# A nanobody against an EthD family reductase

The nanobody covers a largely helical face of an EthD family reductase, where exposed hydrophobic side chains lie beside glutamates, a strand and an arginine-bearing loop.

Target: MIVVSVSYPNDPATRFDEAYYLQTHIPMVKQRWSGMGLQSVQVLRGLGTPDGGPAPMRITALLAWDSTEALGRAVEAHGAEIFGDIPNFTDGRPVMQVSEPAG

Starting nanobody: QVQLVESGGGSVQAGGSLRLSCAASGNISRLNIMGWFRQGPGKEREGVASISIKSGTTYYTDSVKGRFTISQDNAKNTIYLQMNSLKPEDTAMYFCAGLTFTLTGSHFSNFYIYWGRGTQVTVSS

Predicted structure:
């Protein structure tokens, strides 16, 4: 199992349409990639830091995959559509990372 | 490091055609998806068309379906956007973008989205 994290920095100079993201983008991701090794999608809304400061990331999505090979096939099949949808909800640049469980 | 260079922008009357090109260079072995985005006057940036380099799978936003065609020439590491039946609403700065990653067995690398500087398309009525 691997986890892809997609985080959108909490930059007041950028737009983020959360309603579109939750109601259109994420359902499209699930519809296209379920059955291709996508195990789960969890979307986290940033609330802040423990010391009361603003959250560094306004939204983080966690996508669990069977393997890096499954991720690669899924991106080849539907990545154009899913990647091309990003400007419909944000003009910000996501920070993406591929991770594995370590504990 | 990937560099993306757009060309082919310009001015044209409504109903006309233009062909945009985006040449990729640098560490392009991990380049898996390329696409075209645009930002019109007073509008947000929107996706126009994209292509998976390995599979050739394409995507188009609804407003350009049937009028625009994305294609690739892998020997030149270049994608194209053929824009036919242009409308004043297509007036925008057009940007090329690319998504990199590597997947081989147990080896992977960080994902990144690269952007070009853009090329202006102006459609007069």
């Amino acid at each position: 199992m691997i986890v892809v994290s997609v985080s959108y920095p909490n930059d007041p100079a950028t737009r983020f349409d959360e309603a579109y993201y939750l109601q259109t983008h994420i359902p499209m991701v699930k519809q296209r990639w379920s059955g291709m090794g996508l195990q789960s999608v969890q979307v986290l809304r940033g609330l802040g830091t423990p010391d009361g400061g603003p959250a560094p990331m306004r939204i983080t999505a966690l996508l669990a995959w069977d393997s890096t090979e499954a991720l690669g096939r899924a991106v080849e099949a539907h990545g154009a559509e899913i990647f091309g949808d990003i400007p419909n909800f944000t003009d910000g640049r996501p920070v993406m990372q591929v991770s594995e469980p370590a504990g | 490091q990937v560099q993306l260079v757009e060309s082919g922008g310009g001015s044209v009357q409504a109903g006309g055609s233009l062909r945009l090109s985006c040449a990729a260079s640098g560490n392009i072995s991990r380049l898996n998806i390329m696409g075209w985005f645009r930002q019109g006057p007073g509008k947000e940036r929107e996706g126009v068309a994209s292509i998976s380099i390995k599979s050739g799978t394409t995507y188009y936003t609804d407003s350009v379906k049937g009028r625009f065609t994305i294609s690739q020439d892998n020997a030149k590491n270049t994608i194209y956007l053929q824009m036919n039946s242009l409308k004043p609403e297509d007036t925008a700065m057009y940007f090329c973008a690319g998504l990199t990653f590597t997947l081989t067995g147990s080896h992977f690398s960080n994902f990144y989205i690269y952007w070009g500087r853009g090329t202006q398309v102006t459609v007069s009525s």

All structures here, and all gains, losses and ties, are computed rather than measured. Numbering is sequential along each chain, not by an antibody scheme, and residues are the binder's unless marked as the target's. Each candidate is built on the reference, the best design so far, and replaces it only by improving on it.

## Tyr59Leu/Phe101Arg/Phe111Lys

Tyr59 in CDR2 touches target Glu81, while Phe101 and Phe111 in CDR3 cover target Val75 and Met96. Does Tyr59Leu/Phe101Arg/Phe111Lys gain or lose affinity?

Prediction: It loses affinity. No reliable binding mode emerges, plausibly because charged side chains suit these hydrophobic partners poorly.

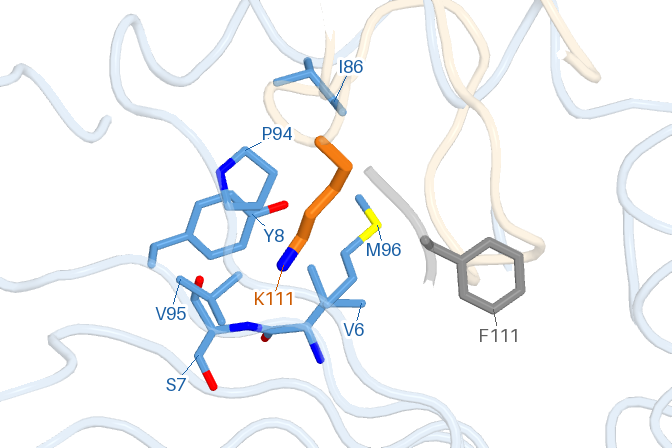
Phe111Lys overlaid on the reference pose near target Ile86, Pro94 and Met96, with the old side chain gray, the new orange and target residues blue. In every panel, a dashed line is a polar contact in that particular model; only those that persist from model to model count as bonds in the text.

## Ser50Asp/Ser52Arg

In CDR2, Ser50 hydrogen-bonds to the backbone of target Ala80, and Ser52 grazes target Glu76 and Ala80. Would you expect Ser50Asp/Ser52Arg to loosen the hold?

Prediction: Yes, it loosens. The binder's placement becomes uncertain; perhaps larger, charged groups fit badly so near the helix.

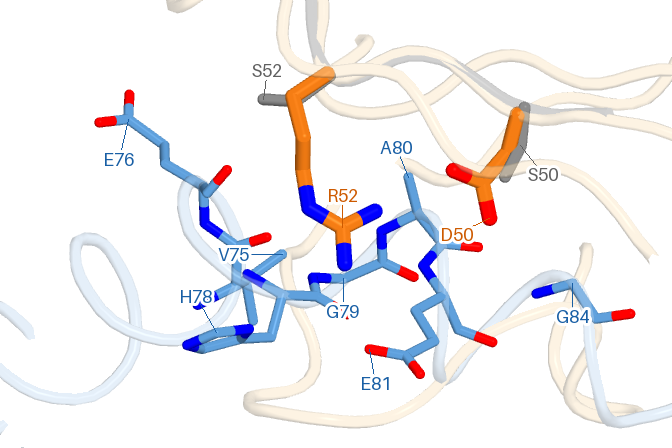
Ser50Asp/Ser52Arg overlaid on the reference pose near target Glu76 and Ala80.

## Ser50Phe/Phe111Tyr

Again Ser50 meets target Ala80, and Phe111 target Met96. Which binds more tightly, Ser50Phe/Phe111Tyr or the reference?

Prediction: Neither; they look about equivalent. Phe50 rests on target Ala80 and Gly84, and Tyr111 on target Phe83, Ile86, Pro94 and Met96. Added packing may only offset the lost hydrogen bond.

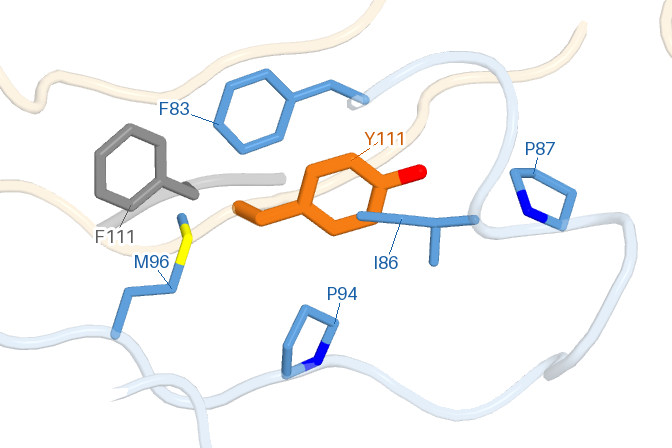
Phe111Tyr in the candidate's pose, near target Phe83, Pro94 and Met96.

## Phe101Tyr/Ser109Gly/Asn110Glu

Phe101 contacts target Val75, while Ser109 and Asn110, also in CDR3, have no steady partner. Does Phe101Tyr/Ser109Gly/Asn110Glu affect binding?

Prediction: It seems to: binding improves greatly, and this becomes the reference. Tyr101 keeps the same partner, and the other two remain free. The binder shifts, forming hydrogen bonds from Ser52 to target Glu76 and from Arg45's backbone to target Asn88. Glycine may let the loop settle differently, but no single substitution can be credited.

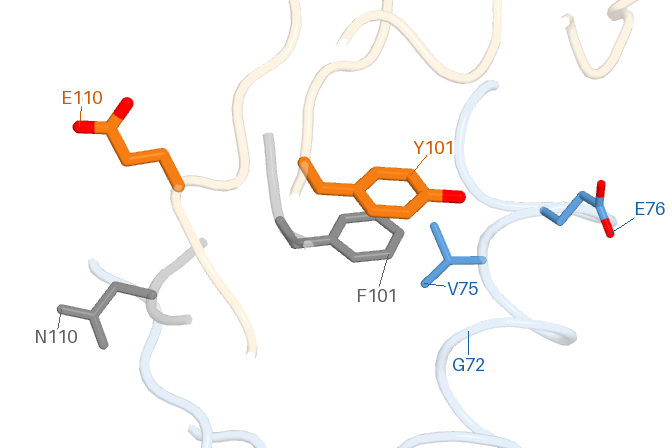
Phe101Tyr and Asn110Glu, with target Gly72, Val75 and Glu76.

## Ser106Arg/Phe111Tyr

Ser106 in CDR3 has no lasting contact, and Phe111 now nestles among target Val75, Phe83 and Met96. Tell me whether Ser106Arg/Phe111Tyr gains or loses affinity.

Prediction: It loses affinity, although Arg106 forms a salt bridge with target Glu100 and Tyr111 hydrogen-bonds to the backbone of target Phe83. The binder moves, and Tyr111 leaves target Val75, which may outweigh those additions.

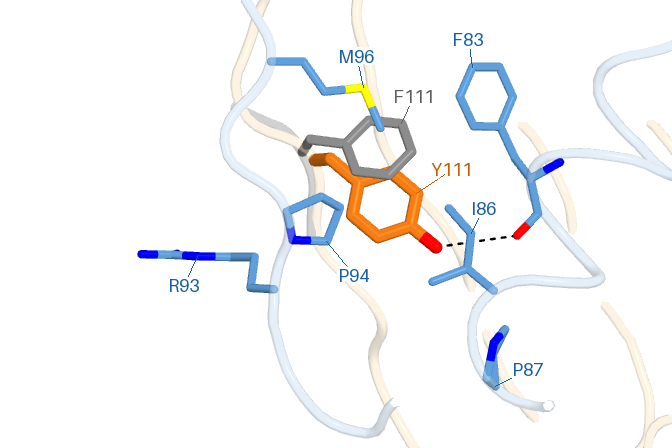
Phe111Tyr in the candidate's pose, beside target Phe83 and Ile86.

## Ser106Val/Phe108Tyr/Tyr112His

Within CDR3, Ser106 is free, Phe108 touches target Val98, and Tyr112 packs against and hydrogen-bonds to target Arg93. Should Ser106Val/Phe108Tyr/Tyr112His loosen the hold?

Prediction: No, it tightens it, and all three substitutions carry forward. His112 preserves both interactions, while Val106 and Tyr108 make no steady contact. The contacts leave this gain unexplained.

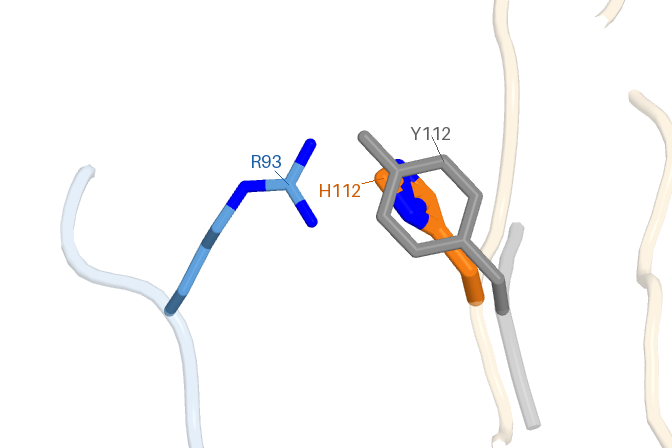
Tyr112His beside target Arg93.

## Val106Arg/Phe111Tyr

Val106 lacks a partner, and Phe111 sits against target Val75, Phe83 and Met96. Compare Val106Arg/Phe111Tyr with the reference: which binds more tightly?

Prediction: The reference, by far. Arg106 only brushes target Val98. The binder shifts and Tyr111 trades target Val75 for target Ile86 and Pro94, possibly to accommodate its hydroxyl.

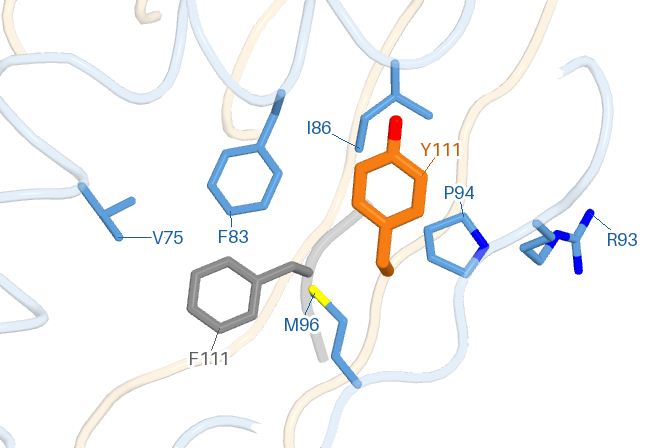
Phe111Tyr among target Val75, Phe83 and Met96.

## Thr102Ser/Tyr108Pro/Phe111Tyr

Thr102 and Tyr108 in CDR3 hold nothing steadily, while Phe111 occupies its hydrophobic patch. Tell me whether Thr102Ser/Tyr108Pro/Phe111Tyr affects binding.

Prediction: It seems to: binding weakens. Ser102 and Pro108 skim target Met96, and in a shifted pose Tyr111 packs only against target Ile86 and Pro94. Leaving the original patch probably contributes.

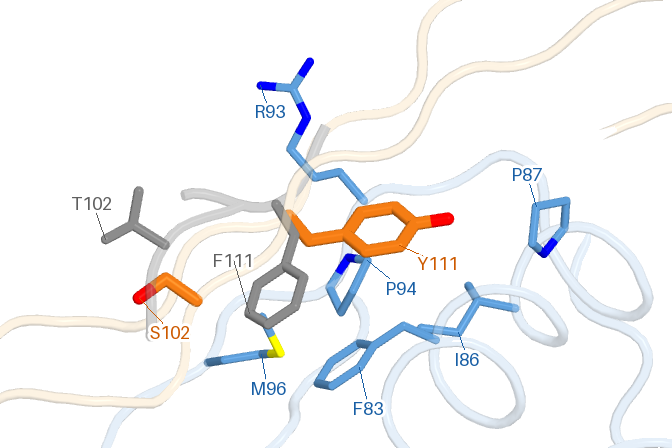
Phe111Tyr and Thr102Ser in the candidate's pose, with target Ile86, Pro94 and Met96.

## Tyr108Pro/Phe111Tyr

Now change just the unengaged Tyr108 and the well-packed Phe111. Does Tyr108Pro/Phe111Tyr gain or lose affinity?

Prediction: It loses affinity. Gly109 gains a backbone hydrogen bond with target Met96, but Tyr111 leaves target Val75 and His112 loses its hydrogen bond to target Arg93, perhaps a poor exchange.

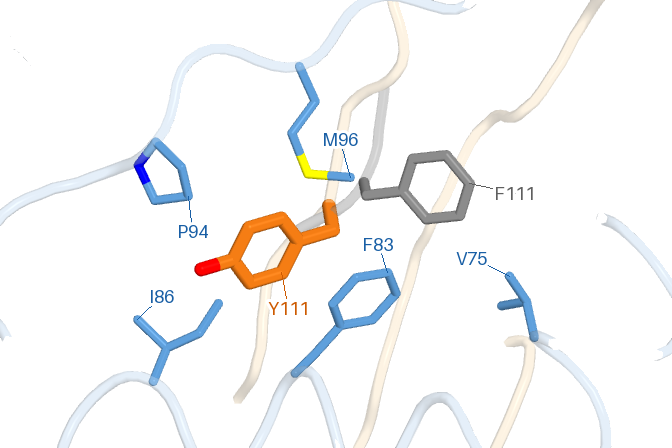
Phe111Tyr near target Val75, Ile86 and Pro94.

## Leu99Ile/Tyr108Pro/His112Asp

Leu99 in CDR3 lies against target Gly79 and Phe83, Tyr108 is free, and His112 holds target Arg93. Would you expect Leu99Ile/Tyr108Pro/His112Asp to loosen the grip?

Prediction: Yes, it loosens, despite a salt bridge from Asp112 to target Arg93. Pro108 stays free, and Ile99 swaps target Gly79 for target Ala80. Branching nearer the backbone may fit this helix less well.

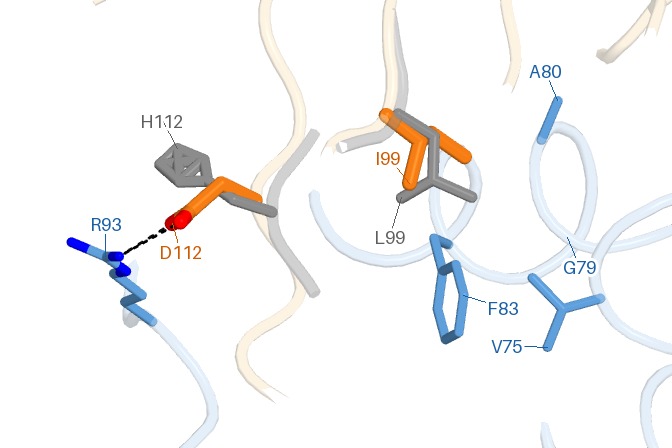
Leu99Ile and His112Asp, with target Gly79, Phe83 and Arg93.

## Tyr59Phe/Leu103Val

Tyr59 leans on target His78, and Leu103 in CDR3 on target Leu71. Which binds more tightly, Tyr59Phe/Leu103Val or the reference?

Prediction: The reference, by a wide margin. The candidate finds no convincing pose. Valine may be too short to reach its partner, though the missing hydroxyl could also matter.

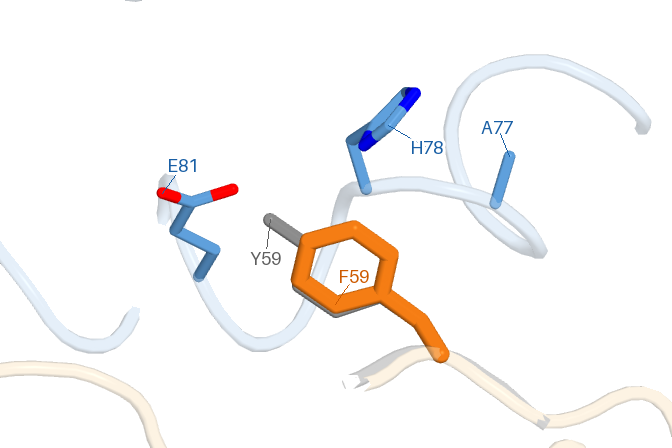
Tyr59Phe overlaid on the reference pose near target His78 and Glu81.

## Thr57Ile/Leu99Asp/Phe111Ala

Thr57 in CDR2 grazes target Glu76, while Leu99 and Phe111 share target Phe83. Does Thr57Ile/Leu99Asp/Phe111Ala affect binding?

Prediction: Apparently so: binding weakens sharply, with no dependable placement. Adding a charge and removing a ring probably dismantles the interface's hydrophobic centre.

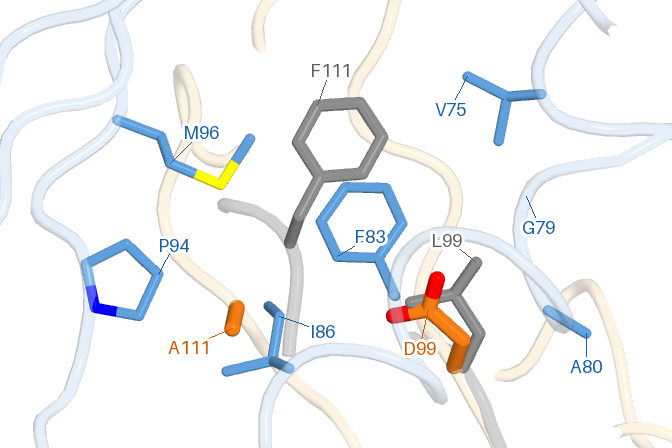
Phe111Ala and Leu99Asp overlaid on the reference pose around target Phe83.

## Phe111Tyr/His112Asp

Phe111 spans target Val75, Phe83 and Met96, and His112 engages target Arg93. Does affinity rise or fall with Phe111Tyr/His112Asp?

Prediction: It falls steeply. Asp112 pairs with target Arg93, but Tyr111 again misses target Val75. A salt bridge, which must compete with water, may not repay lost packing.

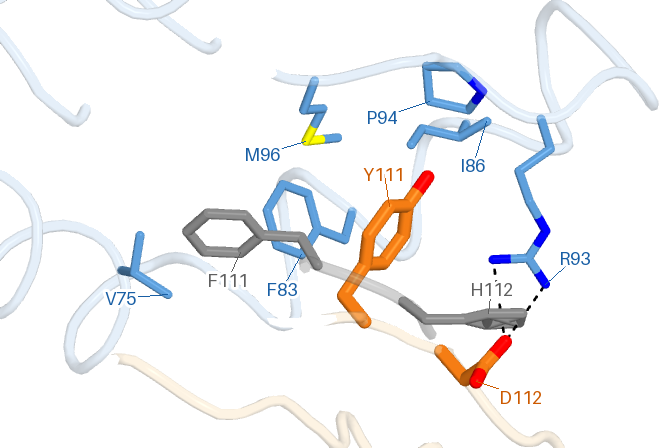
Phe111Tyr/His112Asp with target Val75, Phe83 and Arg93.

## Thr102Ser/Val106Arg

Neither Thr102 nor Val106 touches the target consistently. Would Thr102Ser/Val106Arg loosen the hold?

Prediction: No, it tightens it, giving a new reference. Both new residues stay free, but Tyr108 now packs against and hydrogen-bonds to target Thr68, suggesting an indirect effect on loop shape. The earlier Arg106 candidates may therefore have suffered from Tyr111.

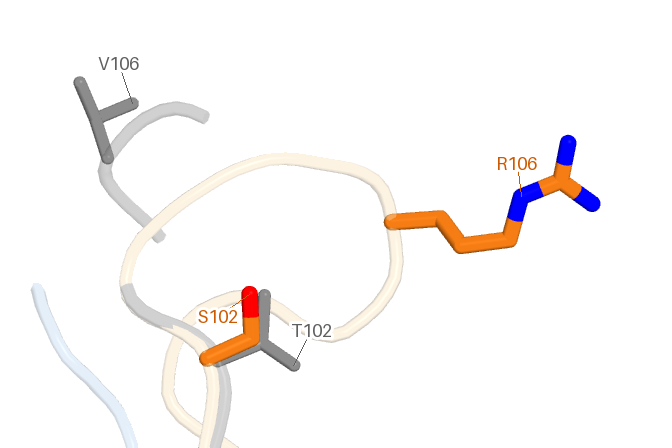
Thr102Ser/Val106Arg in the candidate's pose, with no target residue near enough to draw.

## Ser52Glu/Ser55Lys/Leu99His

Ser52 and Ser55 in CDR2 both hydrogen-bond to target Glu76, and Leu99 covers target Gly79 and Phe83. Compare Ser52Glu/Ser55Lys/Leu99His with the reference: which holds more tightly?

Prediction: The reference, by far. The candidate cannot be placed reliably. Glu52 probably repels the target's glutamate, and histidine may be too polar for leucine's site.

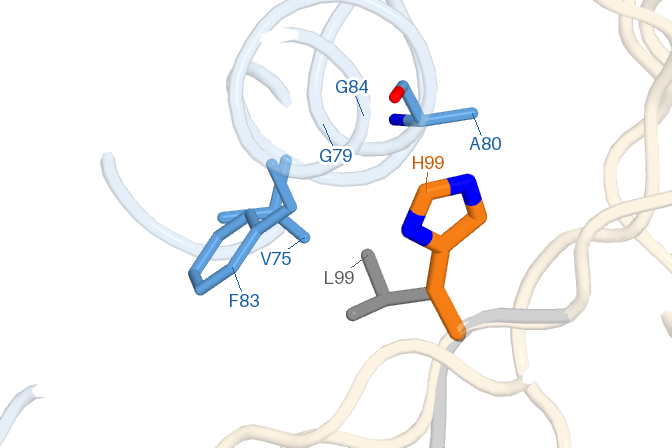
Leu99His overlaid on the reference pose near target Gly79 and Phe83.

## Leu103Thr/Gly109Leu

Leu103 contacts target Thr68 and Leu71, while Gly109 just reaches target Val98. Tell me whether Leu103Thr/Gly109Leu affects binding.

Prediction: It seems to: binding weakens greatly. Neither replacement makes steady contact, and Tyr108 releases target Thr68 and Val98. The loop may need leucine's reach, glycine's flexibility, or both.

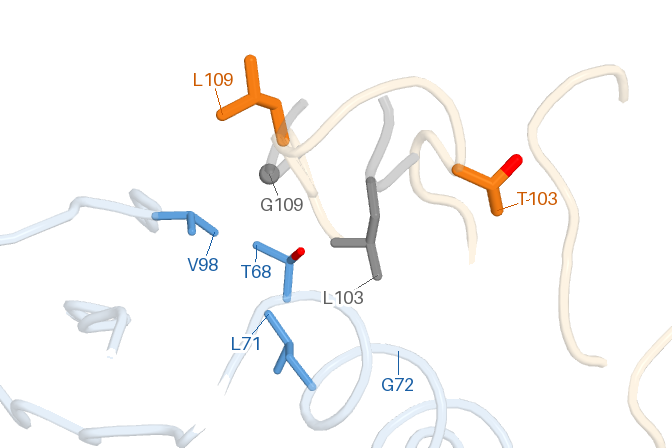
Leu103Thr/Gly109Leu with target Thr68, Leu71 and Val98.

## Leu99Ile/Gly109Arg

Leu99 rests on target Gly79 and Phe83, and Gly109 skirts target Val98. Does Leu99Ile/Gly109Arg gain or lose affinity?

Prediction: It loses a great deal. The binder shifts, Ile99 keeps only target Phe83, and Arg109 scarcely meets target Met96. Either substitution could distort the fit of CDR3.

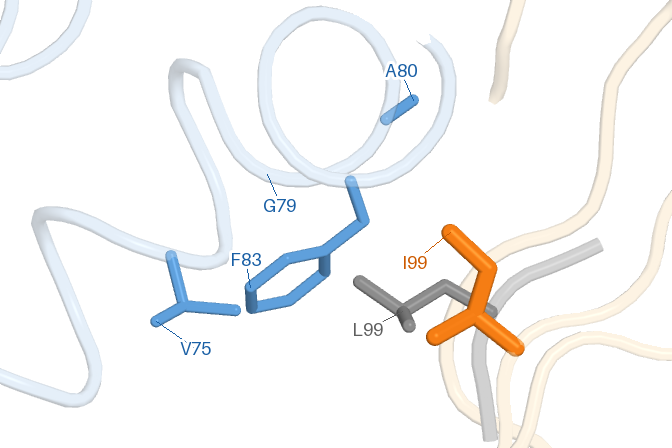
Leu99Ile beside target Gly79, Ala80 and Phe83.

## Leu99Ile/Tyr108Pro/His112Tyr

Leu99 covers target Gly79 and Phe83, Tyr108 holds target Thr68 and Val98, and His112 hydrogen-bonds to target Arg93. Would you expect Leu99Ile/Tyr108Pro/His112Tyr to loosen the hold?

Prediction: Yes, severely. Ile99 leaves target Gly79, Pro108 merely brushes target Val98, and Tyr112 touches target Arg93 without a hydrogen bond. These losses probably add up.

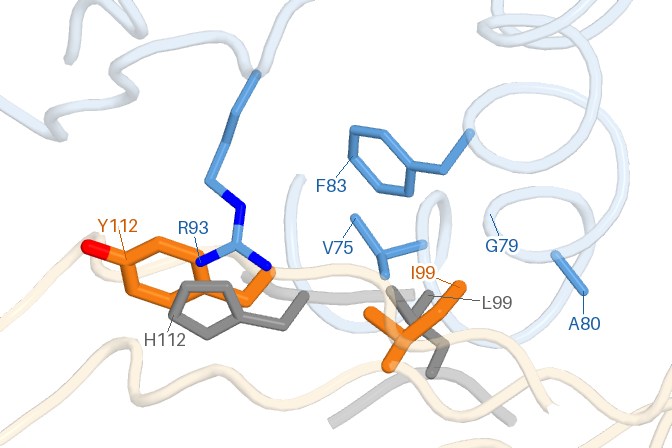
Leu99Ile and His112Tyr, with target Phe83 and Arg93.

## Ser50Asn/Tyr59Leu

Ser50 now hardly reaches target Ala80, and Tyr59 rests on target His78. Which binds more tightly, Ser50Asn/Tyr59Leu or the reference?

Prediction: The candidate does, and both substitutions are kept. Asn50 packs against target Ala80, while Leu59 lightly touches target Ala77 and His78. Asparagine may fill a gap, though its contribution is not isolated.

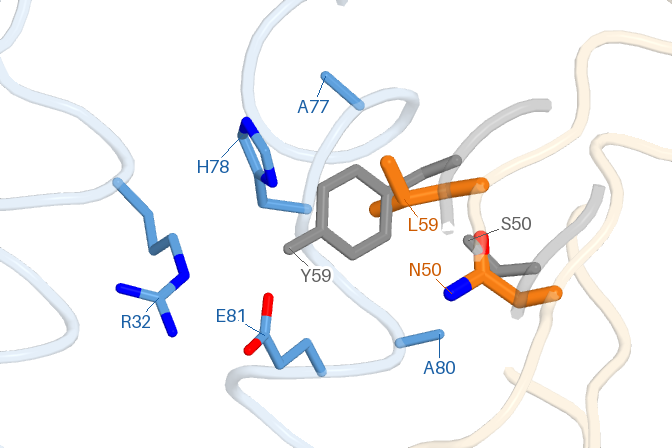
Ser50Asn/Tyr59Leu near target Ala77, His78 and Ala80.

## What this target wants

That last candidate is the best overall, predicted to bind far better than the start. It carries Ser50Asn/Tyr59Leu/Phe101Tyr/Thr102Ser/Ser106Arg/Phe108Tyr/Ser109Gly/Asn110Glu/Tyr112His.

Final nanobody: QVQLVESGGGSVQAGGSLRLSCAASGNISRLNIMGWFRQGPGKEREGVANISIKSGTTLYTDSVKGRFTISQDNAKNTIYLQMNSLKPEDTAMYFCAGLTYSLTGRHYGEFHIYWGRGTQVTVSS

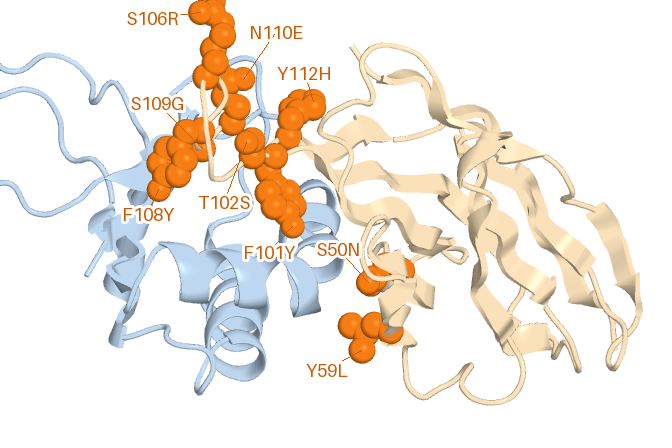
The final complex, with the target pale blue, the binder pale orange and side chains that differ from the start as orange spheres.

The predictions favor a hydrophobic CDR3 centre: Leu99 on target Gly79 and Phe83, Tyr101 on target Val75, Leu103 on target Leu71, and Phe111 among target Val75, Phe83 and Met96. Around it they favor modest polar side chains, with Ser52 and Ser55 bonding to target Glu76, His112 to target Arg93, and Asn50 touching target Ala80. Tyr108 covers target Thr68 and Val98, while framework Phe37, Arg45 and Trp115 extend the interface along target Gly84, Pro87 and Asn88.

Because substitutions came in groups, the warnings are inferences. The predictions discourage charge in the hydrophobic centre, isoleucine at binder position 99, shorter residues at 103, proline at 108 and bulk at 109. Tyrosine at 111 never appears in an improved candidate, and a new salt bridge is no assurance of better predicted binding.